The target is an Enterobacteriaceae response regulator containing a CheY-like receiver domain and an HTH DNA-binding domain.

Target sequence: MSSRARTGVKMMMTALTLAEPRYQVRVLSNNYFFWLGVKNLVRQQGKPTADIQWVKENNDGQQRLLCQEIYATPIAQKWLVFTESEQVDNLSVMLPDDRVNILSDRLAMTELQEQLKNPTFSRRRRDKQLTRSEARVCSLIRQGFTLVRIAQILNKSPKTIYTHKRNAMDKFHCDTLVEFNRKMNLMEQQALYN

Starting minibinder: NGTISIEGDWVIYEDIIQVGDKYYHLLYAYLPEYEEEARDGLETAIETLANNPEKFGPGSVLIVRLYAEDTDELVALIIARNLSEEEVEEARQ

Structure prediction before any mutation:
């Protein structure tokens, strides 16, 4: 018997089965009052709505772990993700549209209450989605083709391919191709759970 | 068949593991300074799967999260999702 969980950490264990509540709630914000507001509203509804958790540090690592957690769970699990308004677009690209609702910390109290009462789990309309050209280029990059080879395949200049890559990376808020490929991997794993 | 990657400060290990007669896709992620605590969490997760096979069958996921007591920040994440025989075969490509 090791001294696990007693040396400065707290362990929380959750089992998600067919009988579990259908909603999971995550609050990705360093704003304590926003966290407290959401927590109290969720509990006021008195529904078995979810495991609600605070993710105080809303950084790239925490967002990626949340994404992995969501893609690992059954499609029947629905997620409400509250986050800073600056992060809504990035999370919207990474997370599955049909079972995750991403909500800004700038919502008015009445909008928060409505979203908790009648959450929406459909594709949001974002102008930040990849164009067909951007998606095609990204798919070929993932397959290991160089930009020069992609240019040949698509009968375009290398500059055009670079522009599509850059625009796609900007939409995902990525500075490196490695980070971009990891985000694209997470998005494509969505079909594993649908 | 396991893979290790680094994302920001996080070490992330993914693998297919067998516990009893069942297979699970394992995601095991931690901040390096909490590696020992994360390992204890993983051991607890595996024990929980082994001791509760009827609970963690098809459509089930076990999630273990470790938080630093002083900051309430997440420092480790262990996710084990039950795999069907078809999913195991597909993963063995």
């Amino acid at each position: 018997m090791s001294s696990r969980a007693r040396t400065g950490v707290k362990m929380m264990m959750t089992a998600l089965t067919l009988a579990e509540p259908r909603y999971q709630v995550r609050v990705l914000s360093n704003n304590y009052f926003f966290w407290l507001g959401v927590k109290n509203l969720v509990r006021q509804q008195g529904k078995p709505t979810a495991d609600i958790q605070w993710v105080k540090e809303n950084n790239d690592g925490q967002q990626r772990l949340l994404c992995q957690e969501i893609y690992a769970t059954p499609i029947a699990q629905k997620w409400l993700v509250f986050t800073e308004s600056e992060q809504v677009d990035n999370l919207s690209v990474m997370l599955p549209d049909d079972r995750v609702n991403i909500l800004s910390d700038r919502l008015a109290m009445t909008e928060l209450q409505e979203q908790l009462k009648n959450p929406t789990f459909s594709r949001r309309r974002r102008d930040k989605q990849l164009t067909r050209s951007e998606a095609r280029v990204c798919s070929l990059i993932r397959q290991g083709f160089t930009l020069v080879r992609i240019a040949q395949i698509l009968n375009k200049s290398p500059k055009t391919i670079y522009t599509h890559k850059r625009n796609a990376m900007d939409k995902f808020h990525c500075d490196t191709l490695v980070e971009f490929n990891r985000k694209m991997n997470l998005m494509e794993q969505q079909a594993l759970y649908n | 068949n396991g893979t290790i990657s680094i994302e920001g400060d996080w070490v992330i290990y993914e693998d297919i593991i067998q516990v009893g007669d069942k297979y699970y896709h394992l995601l095991y992620a931690y901040l390096p300074e909490y590696e020992e605590e994360a390992r204890d969490g993983l051991e607890t997760a595996i024990e929980t799967l082994a001791n509760n096979p009827e609970k963690f069958g098809p459509g089930s996921v076990l999630i273990v999260r470790l938080y630093a007591e002083d900051t309430d920040e997440l420092v480790a994440l262990i996710i084990a999702r039950n795999l069907s025989e078809e999913e195991v075969e597909e993963a063995r490509q």

Every complex here is modelled, so structures and binding outcomes are predictions, not measurements.

## Candidate 1

Our first reference, the design to beat, is the starting binder, which has no reliable pose and so no contacts to read. Is Glu7Asp, shortening an acid on its first strand, a neutral substitution?

Yes, predicted binding is about the same. The binder still finds no definite position, and the reference stays.

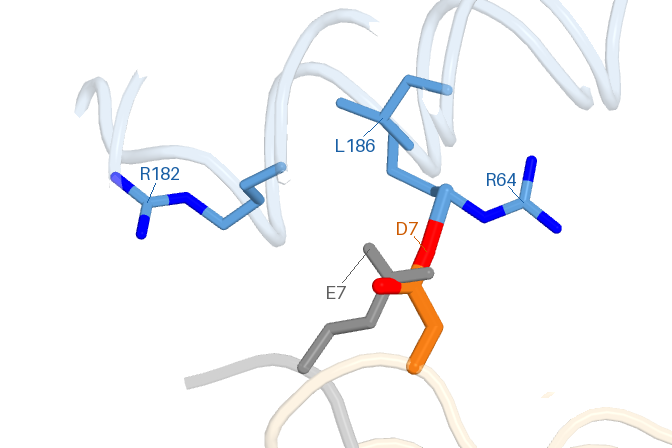
Glu7Asp, with the old side chain gray, the new one orange, and target residues Arg64, Arg182 and Leu186 blue. In every panel, a dashed line is a polar contact in that particular model; some don't hold up in repeat predictions, and the text doesn't count them.

## Candidate 2

Arg65Met removes a positive charge from the binder's fourth strand. Could you say whether that is favourable?

It is predicted to be neither favourable nor harmful. The pose remains uncertain, and we keep arginine.

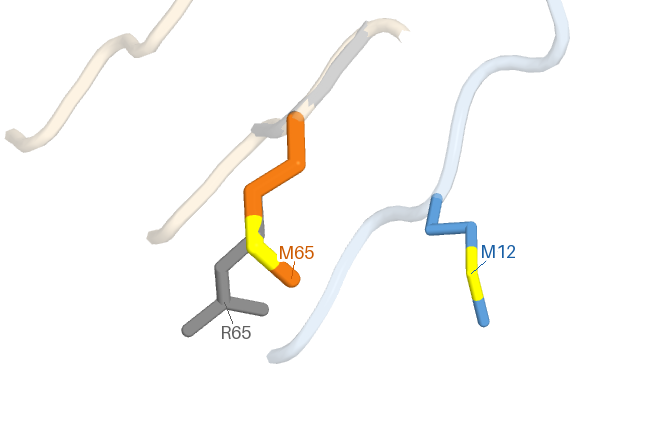
Arg65Met near target Met12, with the old binder laid onto the new pose.

## Candidate 3

If Glu7Arg reverses the charge on the first strand, would you expect a stronger or weaker binder?

Neither, in the prediction, so the reference stands. With no settled pose, we learn little about which charge belongs here.

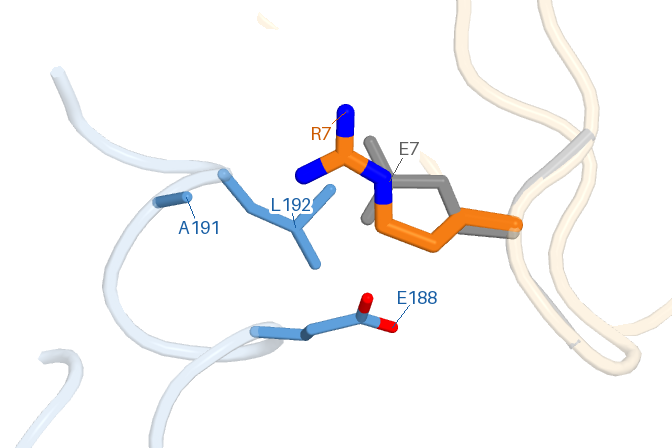
Glu7Arg near target Glu188, Ala191 and Leu192, with the old binder laid onto the new pose.

## Candidate 4

Glu69Ile puts a branched hydrophobic side chain in a binder loop. Is that bad news?

No, the predicted news is neutral. There is still no dependable interface, and the substitution is dropped.

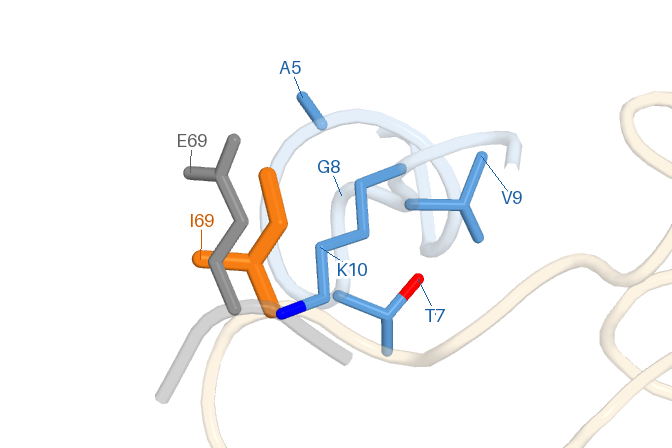
Glu69Ile with target Ala5, Thr7, Gly8, Val9 and Lys10.

## Candidate 5

Leu62Asp, Ile63Leu, Arg65Leu and Tyr67Glu rewrite much of the fourth strand. Which would you choose: beneficial, detrimental or neutral?

Detrimental, by prediction, so none is kept. Replacing leucine and tyrosine with acids may destabilize the strand, but neither design offers trustworthy contacts to explain the result.

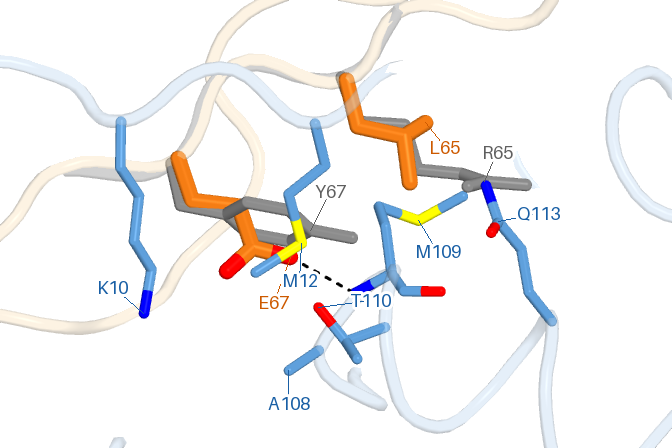
Arg65Leu and Tyr67Glu near target Lys10, Met12 and Met109, with the old binder laid onto the new pose.

## Candidate 6

Tyr67Leu removes a ring from the fourth strand, while Leu74Gln adds an amide to the fifth. Is this pair neutral?

No, it is predicted to be beneficial and becomes the reference. A definite pose emerges: binder Leu67 makes a backbone-to-backbone hydrogen bond with target Lys10 and packs against target Lys10 and Met12, while binder Gln74 grazes target Gln62 and Leu65. Pairing of strands across the interface probably anchors the binder, though we cannot yet apportion the credit.

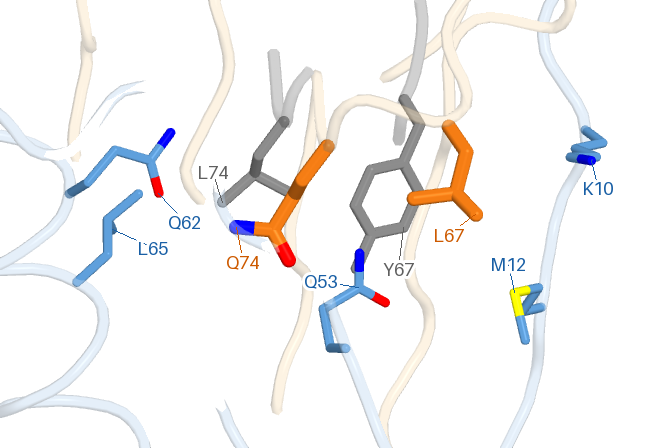
Tyr67Leu and Leu74Gln with target Lys10, Met12, Gln53, Gln62 and Leu65.

## Candidate 7

Now take Pro32Ile, Glu33Gln, Ser60Thr and Arg81Ile. The first two positions have no lasting target contact. Binder Ser60 brushes target Leu16 and Thr17, and binder Arg81 hydrogen-bonds to the target's Ala72 backbone and rests on its Tyr193. Is the set favourable?

No, predicted binding is far worse, and the reference stays. The pose becomes unreliable. Isoleucine cannot supply arginine's side-chain hydrogen bond, which may matter, but any of the four could contribute.

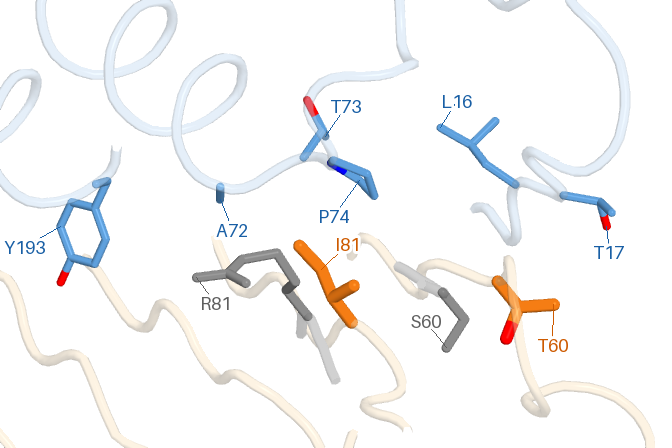
Arg81Ile and Ser60Thr with target Leu16, Thr17, Ala72 and Tyr193.

## Candidate 8

Binder Leu27, on the third strand, lies against target Gln68. Would Leu27Pro give a stronger or weaker binder?

Weaker, the model says, so leucine stays. Proline only skims Gln68, and despite some new contacts elsewhere, binder Val61 and Leu77 lose their packing on target Pro74 and Glu69, respectively. Lacking a backbone NH, proline probably distorts the sheet.

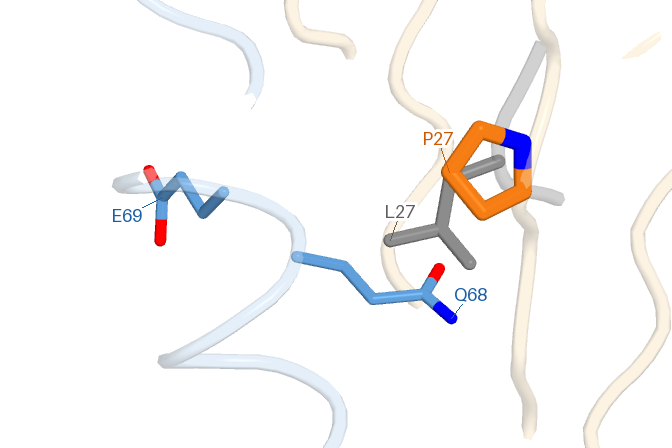
Leu27Pro with target Gln68 and Glu69.

## Candidate 9

Binder Glu33 sits in a loop with no consistent target contact. Is Glu33Leu bad news?

Yes, predicted binding suffers, and we discard it. Leucine finds no steady partner either. Binder Glu69 gains packing on target Lys10, while binder Ile63 and Leu77 lose theirs on target Leu16 and Glu69. The local contacts do not explain the decline.

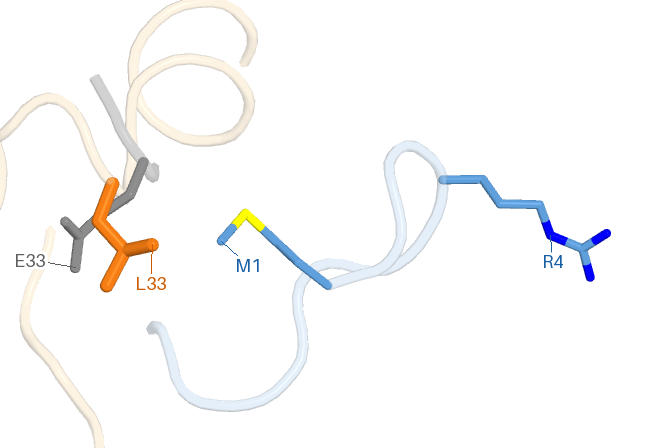
Glu33Leu with target Met1 and Arg4.

## Candidate 10

Consider Glu35Tyr, Arg65Met, Leu67Asp and Glu69Gln. Binder Glu35, in the first helix, has no regular target partner. Binder Arg65, Leu67 and Glu69 pair backbones with target Met12, Lys10 and Gly8, and the arginine also forms a salt bridge with target Glu69. Beneficial, detrimental or neutral?

The prediction is detrimental, and the reference holds. No clear pose survives. Losing the salt bridge and placing a charge where leucine met target Met12 are plausible causes, neither tested alone.

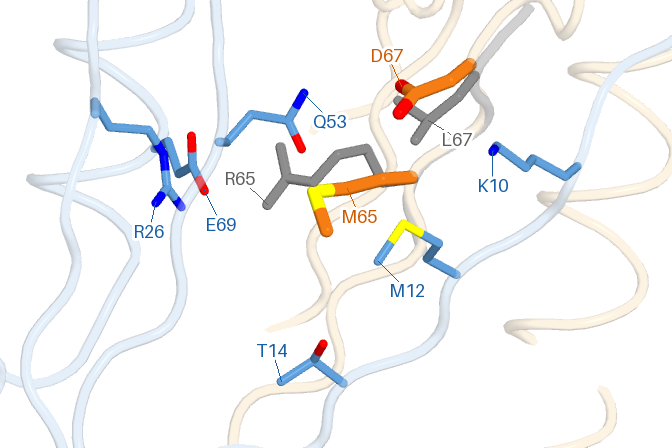
Arg65Met and Leu67Asp, laid onto the earlier pose, near target Lys10, Met12, Arg26 and Glu69.

## Candidate 11

Binder Glu7 forms a salt bridge with target Arg64, binder His25 and Leu27 lean on target Tyr193 and Gln68, and binder Glu33 remains unengaged. Are Glu7Phe, His25Leu, Leu27His and Glu33Asp neutral together?

No, they are computed to be detrimental and are dropped. Binder Phe7 packs against target Asp60, Gly61 and Arg64 but cannot pair charges. Binder Leu25 and Asp33 hold nothing steadily, and His27 only brushes target Gln68 and Ala72. The grip on the target's helices probably loosens.

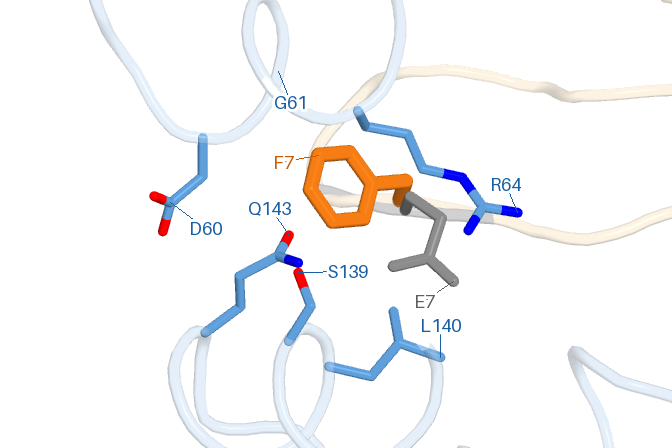
Glu7Phe near target Asp60, Gly61 and Arg64, with the old binder laid onto the new pose.

## Candidate 12

Binder Leu66, within the pairing strand, presses on target Met11. Could Leu66Pro be favourable?

No, it is predicted to be unfavourable, so leucine remains. Proline still reaches Met11, but binder Thr44 and Val64 lose it, and binder Ile63 trades target Leu16 for target Glu69. A kink in the strand would explain why the neighbours are affected.

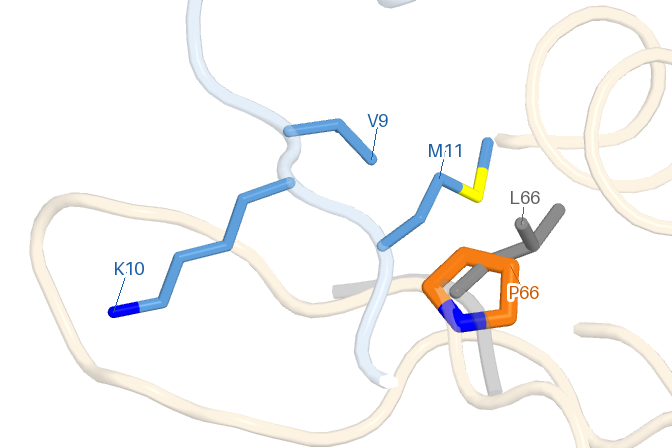
Leu66Pro with target Val9, Lys10 and Met11.

## Candidate 13

Binder Gln74 makes only glancing contact with target Gln62 and Leu65. If Gln74Leu restores the original residue, is binding stronger or weaker?

Weaker, as modelled, so glutamine stays. Leucine lightly touches target Gln53 and Trp54 instead, and binder Arg81 loses its bond to the target's Ala72 backbone. This isolates a contribution from glutamine, whose amide may better suit these partly polar surroundings.

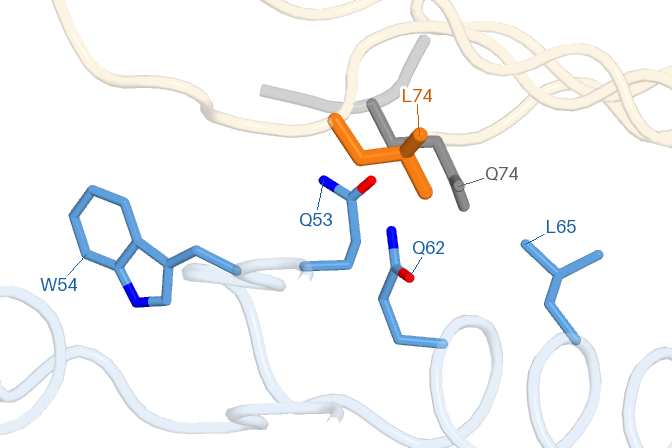
Gln74Leu with target Gln53, Trp54, Gln62 and Leu65.

## Candidate 14

Binder Ser60, on the fourth strand, scarcely reaches target Leu16 and Thr17. Is Ser60Asp bad news?

No, good news: predicted binding rises, and this becomes the reference. Aspartate packs against target Thr17 and hydrogen-bonds to the target's Leu18 backbone. Carboxylates readily accept bonds from backbone NH groups, so it probably fastens this end of the strand, outweighing lost packing between binder Leu77 and target Glu69.

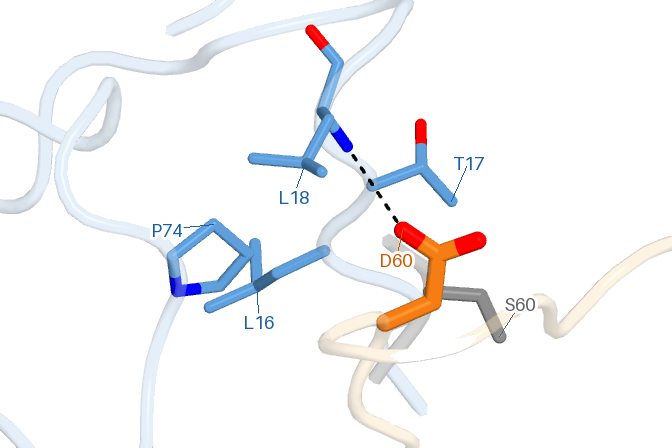
Ser60Asp with target Leu16, Thr17, Leu18 and Pro74.

## Candidate 15

Binder Arg65 bridges to target Glu69 and hydrogen-bonds to target Gln53, but lies near the like charge of target Arg26. Binder Leu77, on the fifth strand, grazes target Leu65. How would you label Arg65Thr with Leu77His: beneficial, detrimental or neutral?

Strongly detrimental in the prediction, so both are rejected. The binder loses its defined placement. Threonine is short and uncharged, and the lost salt bridge may outweigh any relief from repulsion, though histidine could also fit poorly.

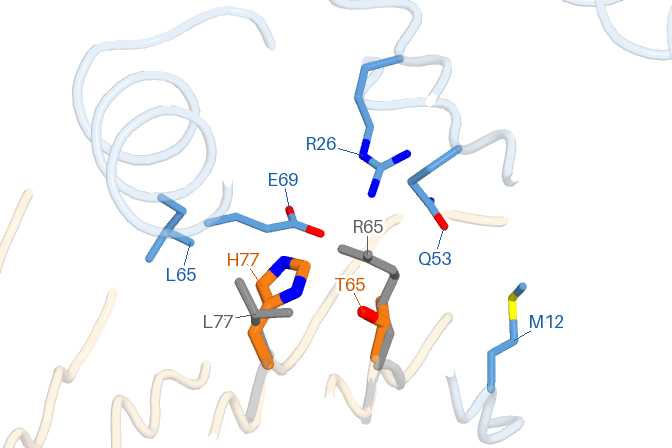
Arg65Thr and Leu77His, laid onto the earlier pose, near target Arg26, Gln53, Leu65 and Glu69.

## Candidate 16

Here we have His25Gly, Lys55Leu, Leu67Tyr and Asp72Trp. Binder His25 currently lacks a steady target contact, and loop residue Lys55 skims target Ala15 and Thr17. Binder Leu67 packs against target Lys10 and Met12, and binder Asp72 forms a salt bridge with that lysine. Is the combination neutral?

No, predicted binding falls sharply, and the reference stays. Binder Tyr67 keeps the backbone bond and methionine contact, but the salt bridge disappears. The pose shifts, bringing binder Glu33, Tyr34 and Glu37 onto target Arg6. The lost charge pair may be responsible, as may a flexible glycine within a strand.

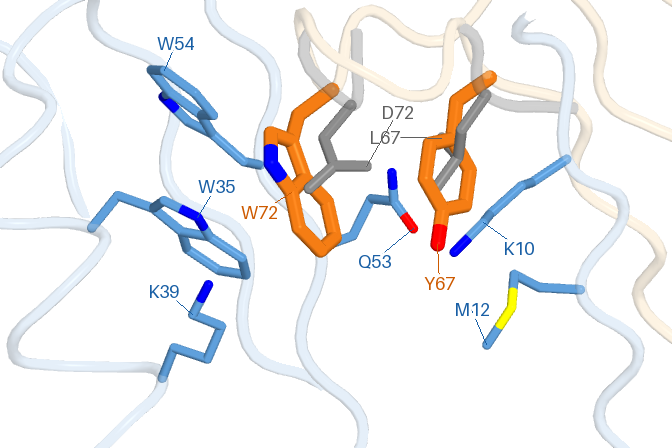
Leu67Tyr and Asp72Trp with target Lys10, Met12, Trp35 and Trp54.

## Candidate 17

Binder Glu7 forms salt bridges with target Arg64 and Arg182, and binder Glu14, on the second strand, hydrogen-bonds to target Gln68. Binder Thr44, in the first helix, touches target Met11, while binder Leu67 holds target Lys10 and Met12. Are Glu7Asp, Glu14Gln, Thr44Glu and Leu67Trp favourable together?

Yes, the predicted gain is large, and all four enter the reference. Binder Asp7 keeps both salt bridges and bonds to target Gln68, while binder Gln14 bonds to target Gln189. Binder Glu44 spans target Met11 and Met13, and binder Trp67 retains the backbone bond and the packing on target Met12. Elsewhere, binder Trp10, Ile12 and Leu27 gain contacts with target Gly61, Gln68 and Ala72, respectively. A closer fit against the helices seems likely, but no single substitution can claim it.

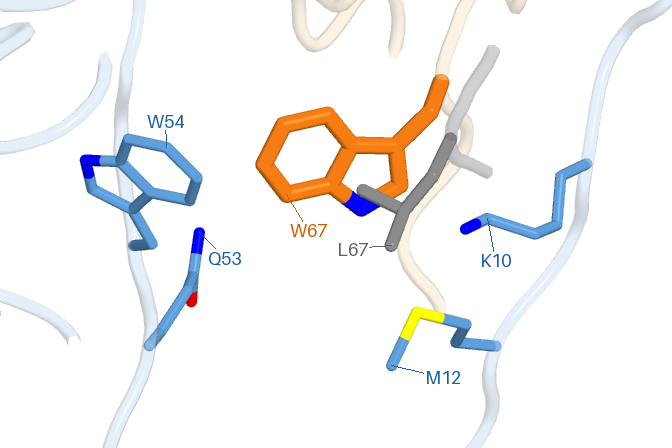
Leu67Trp with target Lys10, Met12, Gln53 and Trp54.

## What does this target want?

Candidate 17 is the best design overall, with a confidently modelled interface and far better predicted binding than the start. It carries Glu7Asp, Glu14Gln, Thr44Glu, Ser60Asp, Tyr67Trp and Leu74Gln.

Final sequence: NGTISIDGDWVIYQDIIQVGDKYYHLLYAYLPEYEEEARDGLEEAIETLANNPEKFGPGDVLIVRLWAEDTDEQVALIIARNLSEEEVEEARQ

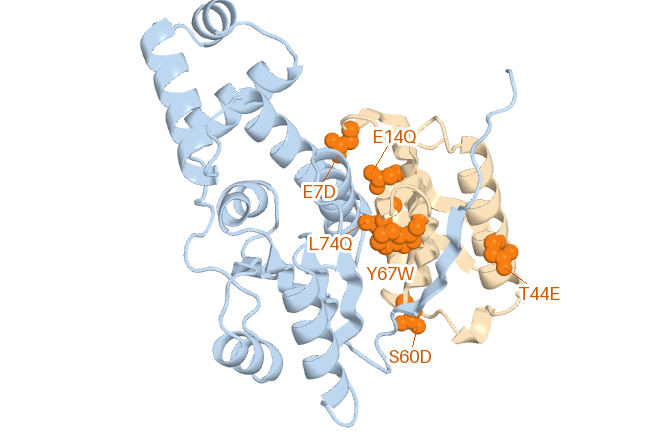
The final complex, with the target pale blue, the binder pale orange, and side chains that differ from the start as orange spheres.

The predictions favour a binder that pairs with the target's strand, joining the backbones of binder positions 61, 63, 65, 67 and 69 to target Leu16, Thr14, Met12, Lys10 and Gly8. Hydrophobic side chains at binder 62, 64 and 66, with leucine or tryptophan at 67, cover the target's run of methionines.

Around that strand they favour specific polar partners on the binder: Asp60 for the target's Leu18 backbone, Arg65 for its Glu69, and Gln74, which in the final complex hydrogen-bonds to its Gln53 and Gln62. Facing the helices, they favour an acid at binder 7 for target Arg64 and Arg182, and leucine at binder 27 against target Gln68 and Ala72.

They disfavour proline at binder strand positions 27 and 66, and leucine at 33 or 74. Placing an acid at binder 67, or giving up its Arg65, Asp72 or Arg81, also looks risky, although those losses appear only alongside other substitutions.